Scientist: The target is a single-stranded DNA binding protein from Pseudomonadaceae, possibly just one domain of it. Its sequence is MEDKWGGDYSVTLEVDHGILTEERAQQINGFWSGDDYRLDEESGDVVMAVIRLAGATLIRVMFEQGGAFFGEKDTGTQLAWTDDLHEEEGWGGTDETIFGWCGIRCVGADVEVPGFDNVELKEVATSERGLP

The starting design is an 86-residue minibinder: NPNIELVEIKLPGNLYILYQLAKYLKEPKEYKTFKVTVKGKTYELKISKEGIKVNGVEVLELHPFPNGLEIAEKYIKKIKEFIESQ

Computed backbone of the complex, before any changes:
Amino acid sequence: MEDKWGGDYSVTLEVDHGILTEERAQQINGFWSGDDYRLDEESGDVVMAVIRLAGATLIRVMFEQGGAFFGEKDTGTQLAWTDDLHEEEGWGGTDETIFGWCGIRCVGADVEVPGFDNVELKEVATSERGLP
Amino acid sequence: NPNIELVEIKLPGNLYILYQLAKYLKEPKEYKTFKVTVKGKTYELKISKEGIKVNGVEVLELHPFPNGLEIAEKYIKKIKEFIESQ
């Protein structure tokens, strides 16, 4: 998505490419609907498609839970959100490692759900109202 | 470790807010135009006979998340209350 739509939500991931192989990425991508669309957006790079899907999944979960803001020194928070990713259907579980079966962990996030004070809504003048 | 890559993934958060607002308005009874400001960026949300558009783009063509995620009920309630207070 381009900056014109607000690129303000972010997560930082560590990816172990020794675990997240092309074959494993194909399994993950194929579990979720829209697999062809995600692959096409990455010009056939299924590993990158899955990395982006992991980021989008985490941002969705963080948004639904009121947001998240943390970085490299927040190891407990990193583990908790990483567990949430691994426990999502299709991601293979923790596999008793910090990278999980999928080979991805979350090491930072900036997902601020705006409070009501940061969302302004104004109706535009109604001069066009009443046209038949 | 040479296998480890650090990757930052960005998603347009304002688009997610606008998409959820538009889903709340999916069956409009009144034709209205709003200016919506989210985190310092302003958008035009237009409800017309032709449907709902954000800055001229059909809202149904906006896909902030791969699985069409629905926003939490209480956040939708806050947006509804804000619209109705205008």
């Amino acid at each position: 998505m381009e900056d014109k739509w607000g690129g303000d939500y972010s997560v930082t991931l560590e990816v172990d490419h020794g675990i997240l192989t092309e074959e494993r990425a194909q399994q993950i991508n194929g579990f979720w609907s829209g697999d062809d669309y995600r692959l096409d957006e990455e010009s056939g790079d299924v590993v990158m498609a899955v990395i982006r899907l992991a980021g989008a999944t985490l941002i969705r979960v963080m948004f639904e839970q009121g947001g998240a803001f943390f970085g490299e020194k927040d190891t407990g928070t990193q583990l908790a959100w990483t567990d949430d990713l691994h426990e999502e259907e299709g991601w293979g579980g923790t596999d008793e490692t910090i990278f999980g079966w999928c080979g991805i962990r979350c090491v930072g996030a900036d997902v601020e759900v705006p409070g009501f004070d940061n969302v302004e809504l104004k109706e535009v003048a109604t001069s066009e109202r009443g046209l038949p | 470790n040479p296998n480890i890559e650090l990757v930052e993934i960005k998603l347009p958060g304002n688009l997610y807010i606008l998409y959820q607002l538009a889903k709340y308005l999916k069956e409009p009874k009144e034709y209205k135009t709003f200016k919506v400001t989210v985190k310092g960026k302003t958008y035009e949300l237009k409800i017309s006979k032709e449907g709902i558009k954000v800055n001229g783009v059909e809202v149904l063509e906006l896909h902030p998340f791969p699985n069409g995620l629905e926003i939490a009920e209480k956040y939708i309630k806050k947006i509804k209350e804000f619209i109705e207070s205008q």

Where does it sit?

Colleague: Binder strand 1 pairs with the target strand from Tyr9 to Val15, and binder strand 2 with the target stretch from Glu120 to Val124. Binder helices and loops cover target Trp5, Ile59 and Phe63. The structures and binding outcomes are all predictions, with no measured affinities behind them.

Scientist: The first trial mutates the binder with Lys10Ile and Pro64Ile. What happens?

Colleague: Predicted binding is much weaker. Lys10, on strand 1, only grazes target Tyr9 and Ser10, and loop residue Pro64 has no lasting contact. The variant cannot be placed reliably, which those sparse contacts don't explain.

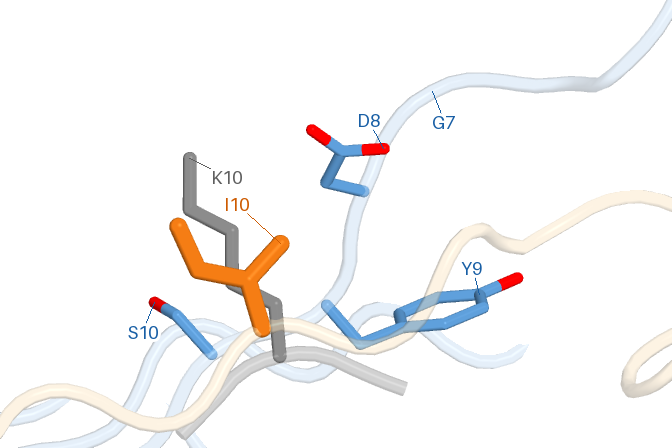
Lys10Ile near target Tyr9 and Ser10, with the old side chain gray, the new one orange and target residues blue. Here and below, any dashes link polar atoms that lie close in one sampled model; the description keeps to bonds found in a majority of the models.

Scientist: And Ile4His with Phe34Leu?

Colleague: Modelled binding falls sharply, leaving no dependable pose. On strand 1, Ile4 lies against target Glu14, Asp16 and Phe99; on strand 2, Phe34 covers target Leu121, Lys122 and Glu123. Histidine is more polar and leucine smaller, so either could loosen the packing.

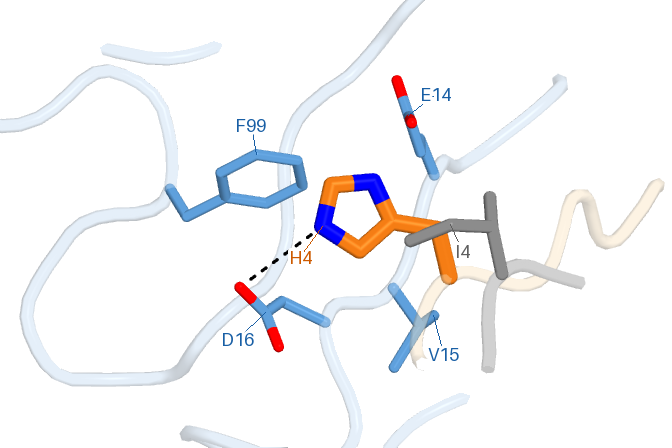
Ile4His with target Glu14, Asp16 and Phe99.

Scientist: What about Val7Trp and Gly13His?

Colleague: Much weaker binding is predicted, with an uncertain pose. Val7 pairs its backbone with target Leu13 and touches target Ile51, while Gly13, in helix 1, skims target Asp8 and Tyr9. Both replacements add bulk where there may be little room.

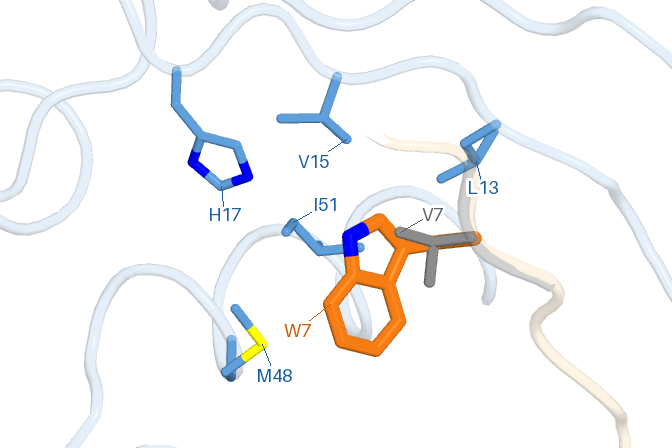
Val7Trp with target Leu13, Val15 and Ile51.

Scientist: Tyr16Met together with Lys78Trp?

Colleague: Predicted binding is much stronger, and this becomes the parent, the design that further mutations build on. In helix 2, Lys78 hardly reaches target Phe116, whereas Trp78 nestles among target Phe63, Pro114, Phe116 and Val119 and hydrogen-bonds to the Pro114 backbone. In helix 1, Met16 gives up the tyrosine's contact with target Phe63. Nearby, binder Leu11, Gly13 and Asn14 gain hydrogen bonds to target Asp8. A large ring plausibly suits that hydrophobic patch, though the two mutations aren't separated.

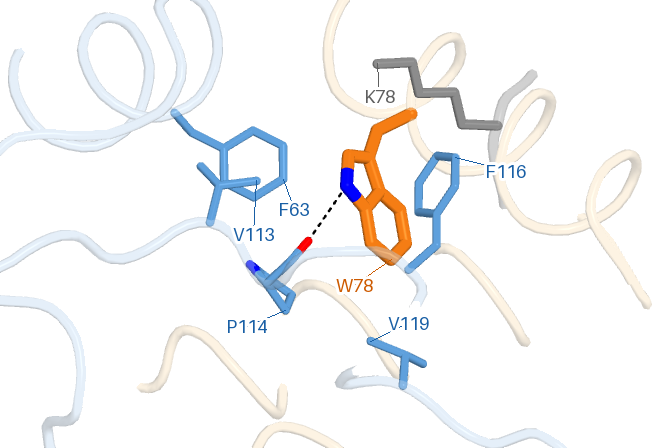
Lys78Trp with target Phe63, Pro114, Phe116 and Val119, the old binder overlaid on the new pose.

Scientist: From that parent, what do Trp78Lys and Phe82Tyr do?

Colleague: They make computed binding far weaker. Lys78 keeps only target Phe116 from the tryptophan's patch. Phe82, also in helix 2, rests on target Phe116, Val119 and Leu121, but Tyr82 makes no stable contact. Its hydroxyl may be poorly suited to these nonpolar surroundings.

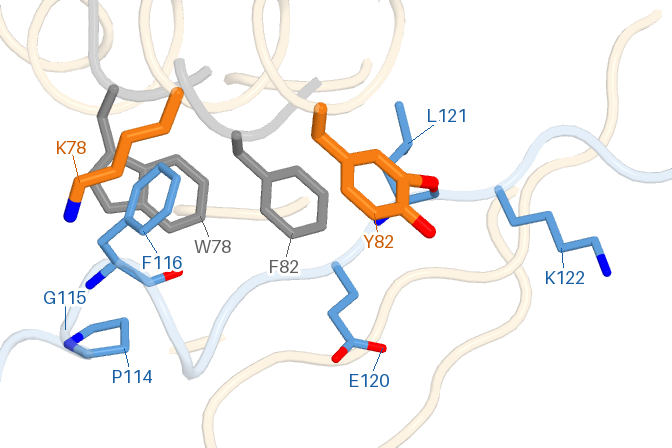
Trp78Lys and Phe82Tyr near target Pro114, Phe116 and Leu121, the old binder overlaid on the new pose.

Scientist: How about Phe34Leu with Asn67His?

Colleague: Binding is predicted to be much weaker. Leu34 retains target Glu123 but loses Leu121 and Lys122, suggesting that it cannot span what the ring covers. Loop position 67 only brushes the target with either side chain.

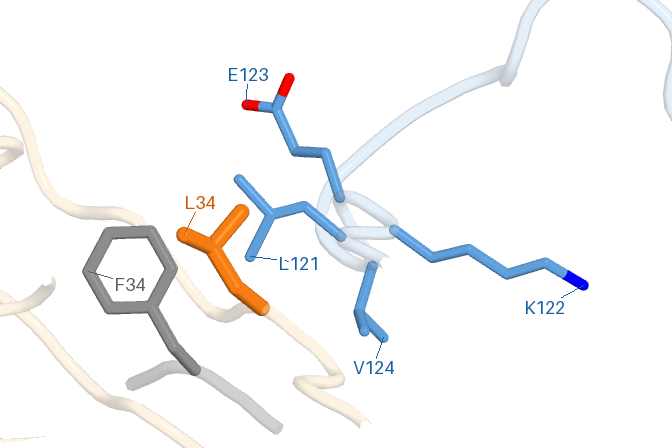
Phe34Leu with target Leu121, Lys122 and Glu123.

Scientist: Asn14Glu and Trp78Lys?

Colleague: The prediction is far weaker binding, and the pose shifts. Asn14, in helix 1, hydrogen-bonds to target Asp8, whereas Glu14 merely grazes target Lys4 and Gly6, perhaps repelled by the aspartate. Lys78 holds none of the tryptophan's contacts.

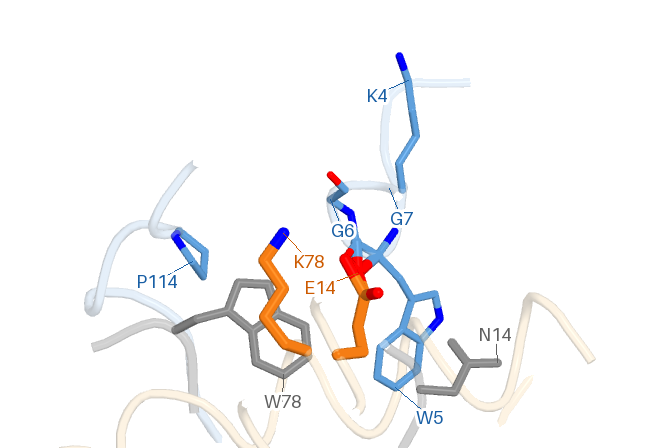
Trp78Lys and Asn14Glu near target Lys4, Gly6 and Pro114, the old binder overlaid on the new pose.

Scientist: What comes of Leu15Glu with Asn55Ser?

Colleague: Much weaker modelled binding, without a trustworthy pose. Leu15 in helix 1 and Asn55 in a loop both touch target Trp5. A charge beside that ring, or a shorter loop side chain, could spoil its enclosure.

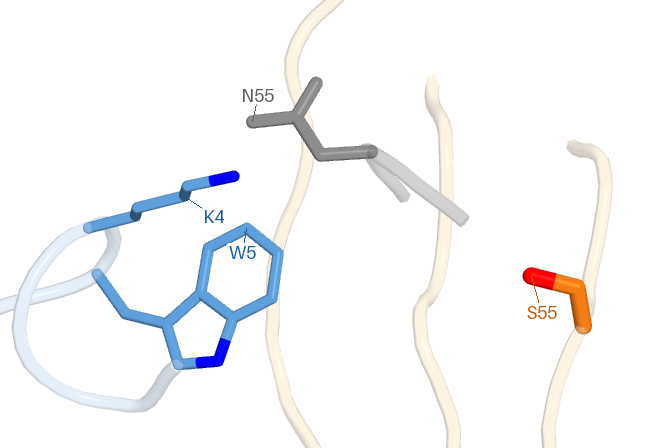
Asn55Ser near target Lys4 and Trp5, the variant overlaid on the parent's pose.

Scientist: And Lys35Tyr plus Phe65Val?

Colleague: Predicted binding drops steeply, and the placement is uncertain. Lys35 pairs its backbone with target Lys122 and leans on target Val124; loop residue Phe65 scarcely meets target Ala56. Tyrosine could keep that pairing, so the contacts leave the cause unclear.

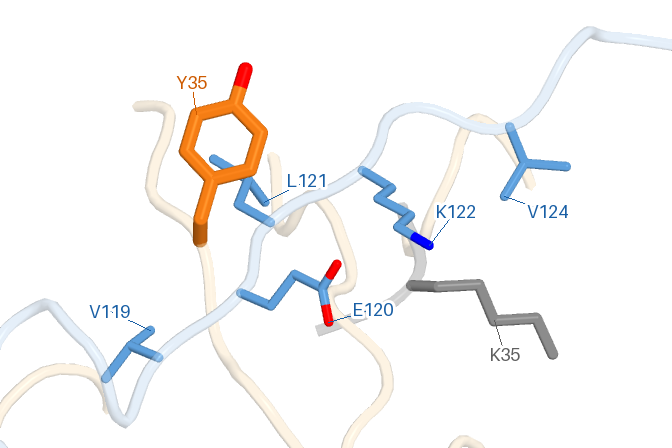
Lys35Tyr near target Lys122 and Val124, the variant overlaid on the parent's pose.

Scientist: What of Leu11Thr with Phe34Val?

Colleague: This pair is predicted to bind far more weakly, with no settled pose. Leu11, on strand 1, forms backbone hydrogen bonds with target Asp8 and Tyr9 and sits against target Ala56 and Ile59. Threonine offers less nonpolar surface there, as does valine over target Leu121.

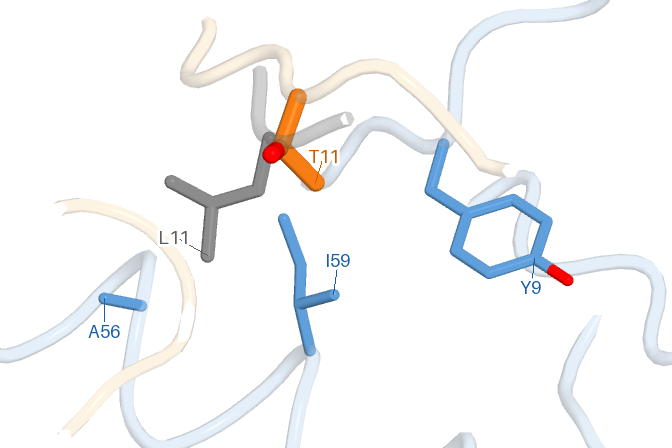
Leu11Thr with target Tyr9, Ala56 and Ile59.

Scientist: Lys32Phe and Leu62Asn?

Colleague: Computed binding is much weaker, and no reliable pose emerges. Lys32, on strand 2, lightly touches target Glu123, and loop residue Leu62 contacts target Trp5. Losing a positive charge near the glutamate or a hydrophobic neighbor of the tryptophan might be responsible.

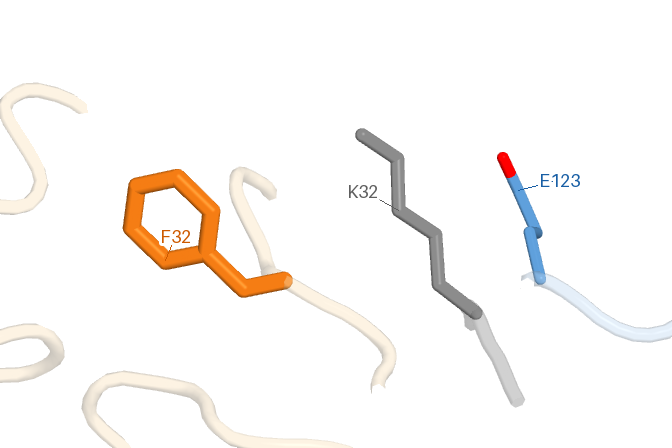
Lys32Phe near target Glu123, the variant overlaid on the parent's pose.

Scientist: How do Leu11Asp and Lys35Arg fare?

Colleague: They give far weaker predicted binding. Asp11 keeps target Tyr9 and Ile59 but loses Asp8 and Ala56, and a carboxylate is probably costly beside nonpolar side chains. Arg35 preserves the backbone pairing but lets go of target Val124.

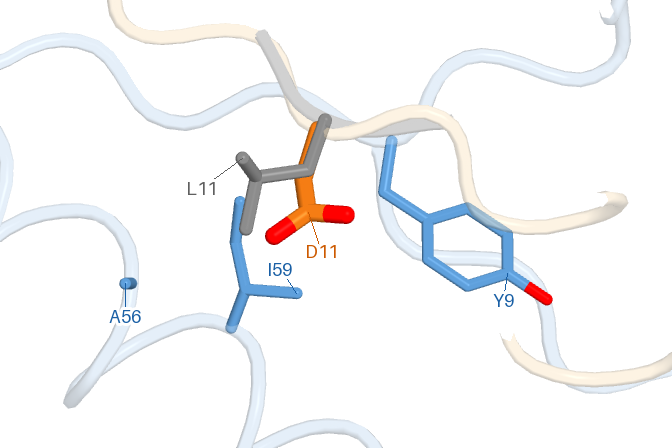
Leu11Asp with target Tyr9, Ala56 and Ile59.

Scientist: And Leu6Tyr with Ala72His?

Colleague: Predicted binding is weaker. On strand 1, Tyr6 trades leucine's contact with target Thr12 for Val107 and a hydrogen bond to Glu14. Loop residue Ala72 skims target Arg60, whereas His72 meets target Glu64. The parent's hydrogen bonds to target Asp8 disappear, but others form nearby, so the contacts give no clear reason.

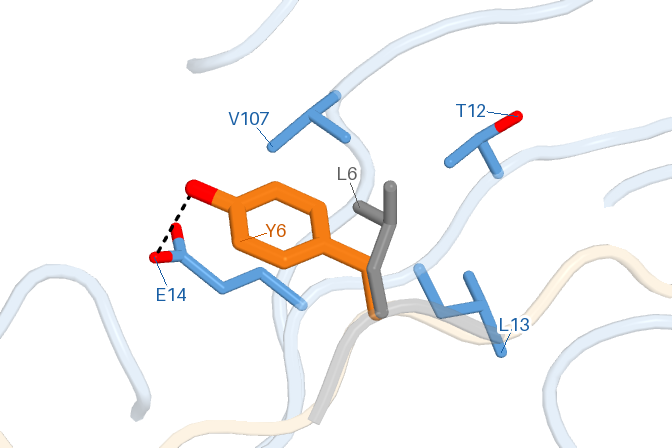
Leu6Tyr with target Thr12, Glu14 and Val107.

Scientist: What about Leu11Ile with Asn67His?

Colleague: Modelled binding is stronger, and this becomes the parent. Ile11 keeps target Tyr9, Ala56 and Ile59, consistent with this position wanting a hydrophobic side chain. Where Asn67 just brushes target Ser33 and Arg38, His67 lies against target Tyr37 and makes a hydrogen bond involving backbone with Arg38. The hydrogen bonds to target Asp8 go here too, so they seem dispensable. Neither mutation can take sole credit, though His67 appearing here points to Phe34Leu as the likelier problem in their earlier pairing.

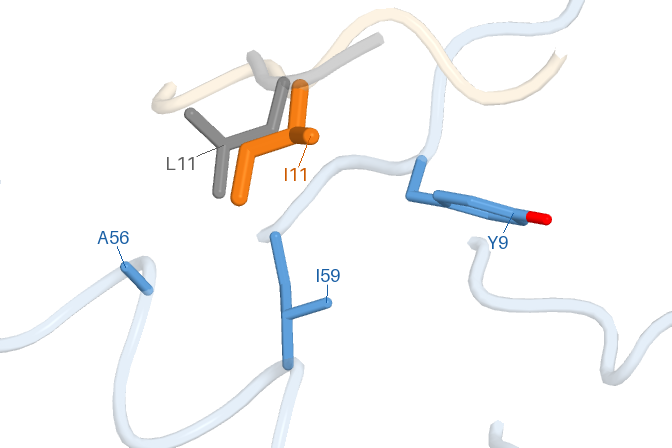
Leu11Ile with target Tyr9, Ala56 and Ile59.

Scientist: On that parent, Leu69Asp and Lys74Tyr?

Colleague: Predicted binding becomes much weaker. Loop residue Leu69 fits against target Leu53, Ala56 and Arg60, but Asp69 holds none of them, suggesting that nonpolar packing matters more than a charge near the arginine. In helix 2, Tyr74 still touches target Glu64 but loses the hydrogen bond to it. Binder His67 also loses target Tyr37 and Arg38.

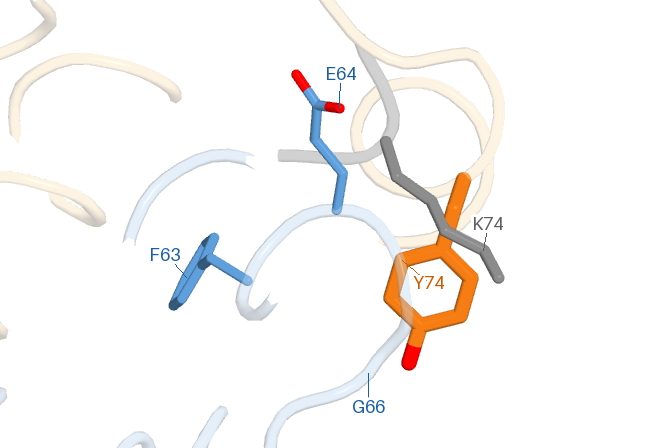
Lys74Tyr with target Phe63, Glu64 and Gly66.

Scientist: And Lys32Glu with Pro66Glu?

Colleague: Far weaker binding is predicted, and the pose is undetermined. In this parent, Lys32 rests against target Glu123, which a glutamate could repel. Pro66 tucks against target Arg38, Leu53 and Ala56, and replacing it may cost both packing and loop rigidity.

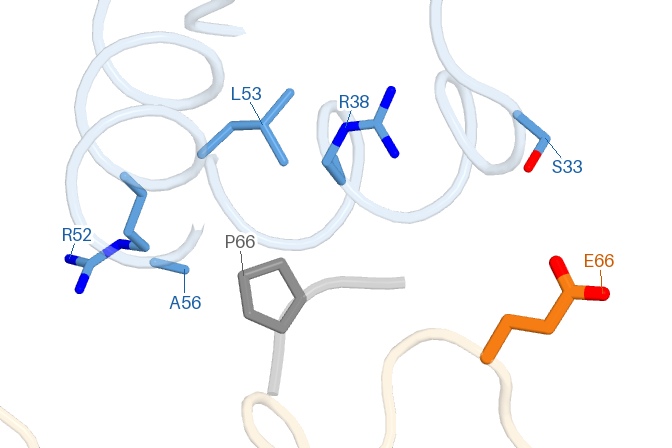
Pro66Glu near target Arg38, Leu53 and Ala56, the variant overlaid on the parent's pose.

Scientist: Which design is best overall?

Colleague: The one carrying Leu11Ile, Tyr16Met, Asn67His and Lys78Trp. Its interface is modelled with confidence, and its predicted binding is much stronger than the starting design's. Its sequence is NPNIELVEIKIPGNLMILYQLAKYLKEPKEYKTFKVTVKGKTYELKISKEGIKVNGVEVLELHPFPHGLEIAEKYIKWIKEFIESQ

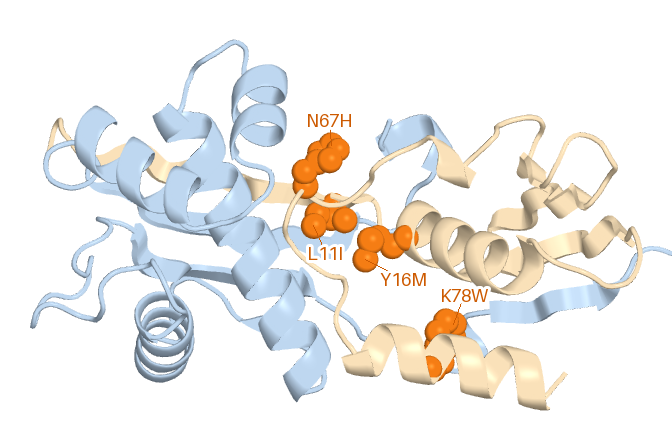
The final complex, with the target pale blue, the binder pale orange and the side chains that differ from the start as orange spheres.

Scientist: So what does this target want from a binder?

Colleague: With the caution that every mutation comes paired with another, the predictions favor two backbone-paired strands supported by hydrophobic packing. On the binder, that means Trp78 and Phe82 over the target patch around Phe116 and Val119, Phe34 across target Leu121, and isoleucine or leucine at position 11 against target Ala56 and Ile59. Binder Leu15 and Leu62 surround target Trp5, while Pro66 and Leu69 cover target Leu53 and Ala56, with His67 beside target Tyr37. The predictions disfavor putting charged or polar side chains into those hydrophobic contacts, shrinking binder Phe34, adding bulk at binder positions 7 and 13, and placing acidic residues next to target Asp8 or Glu123.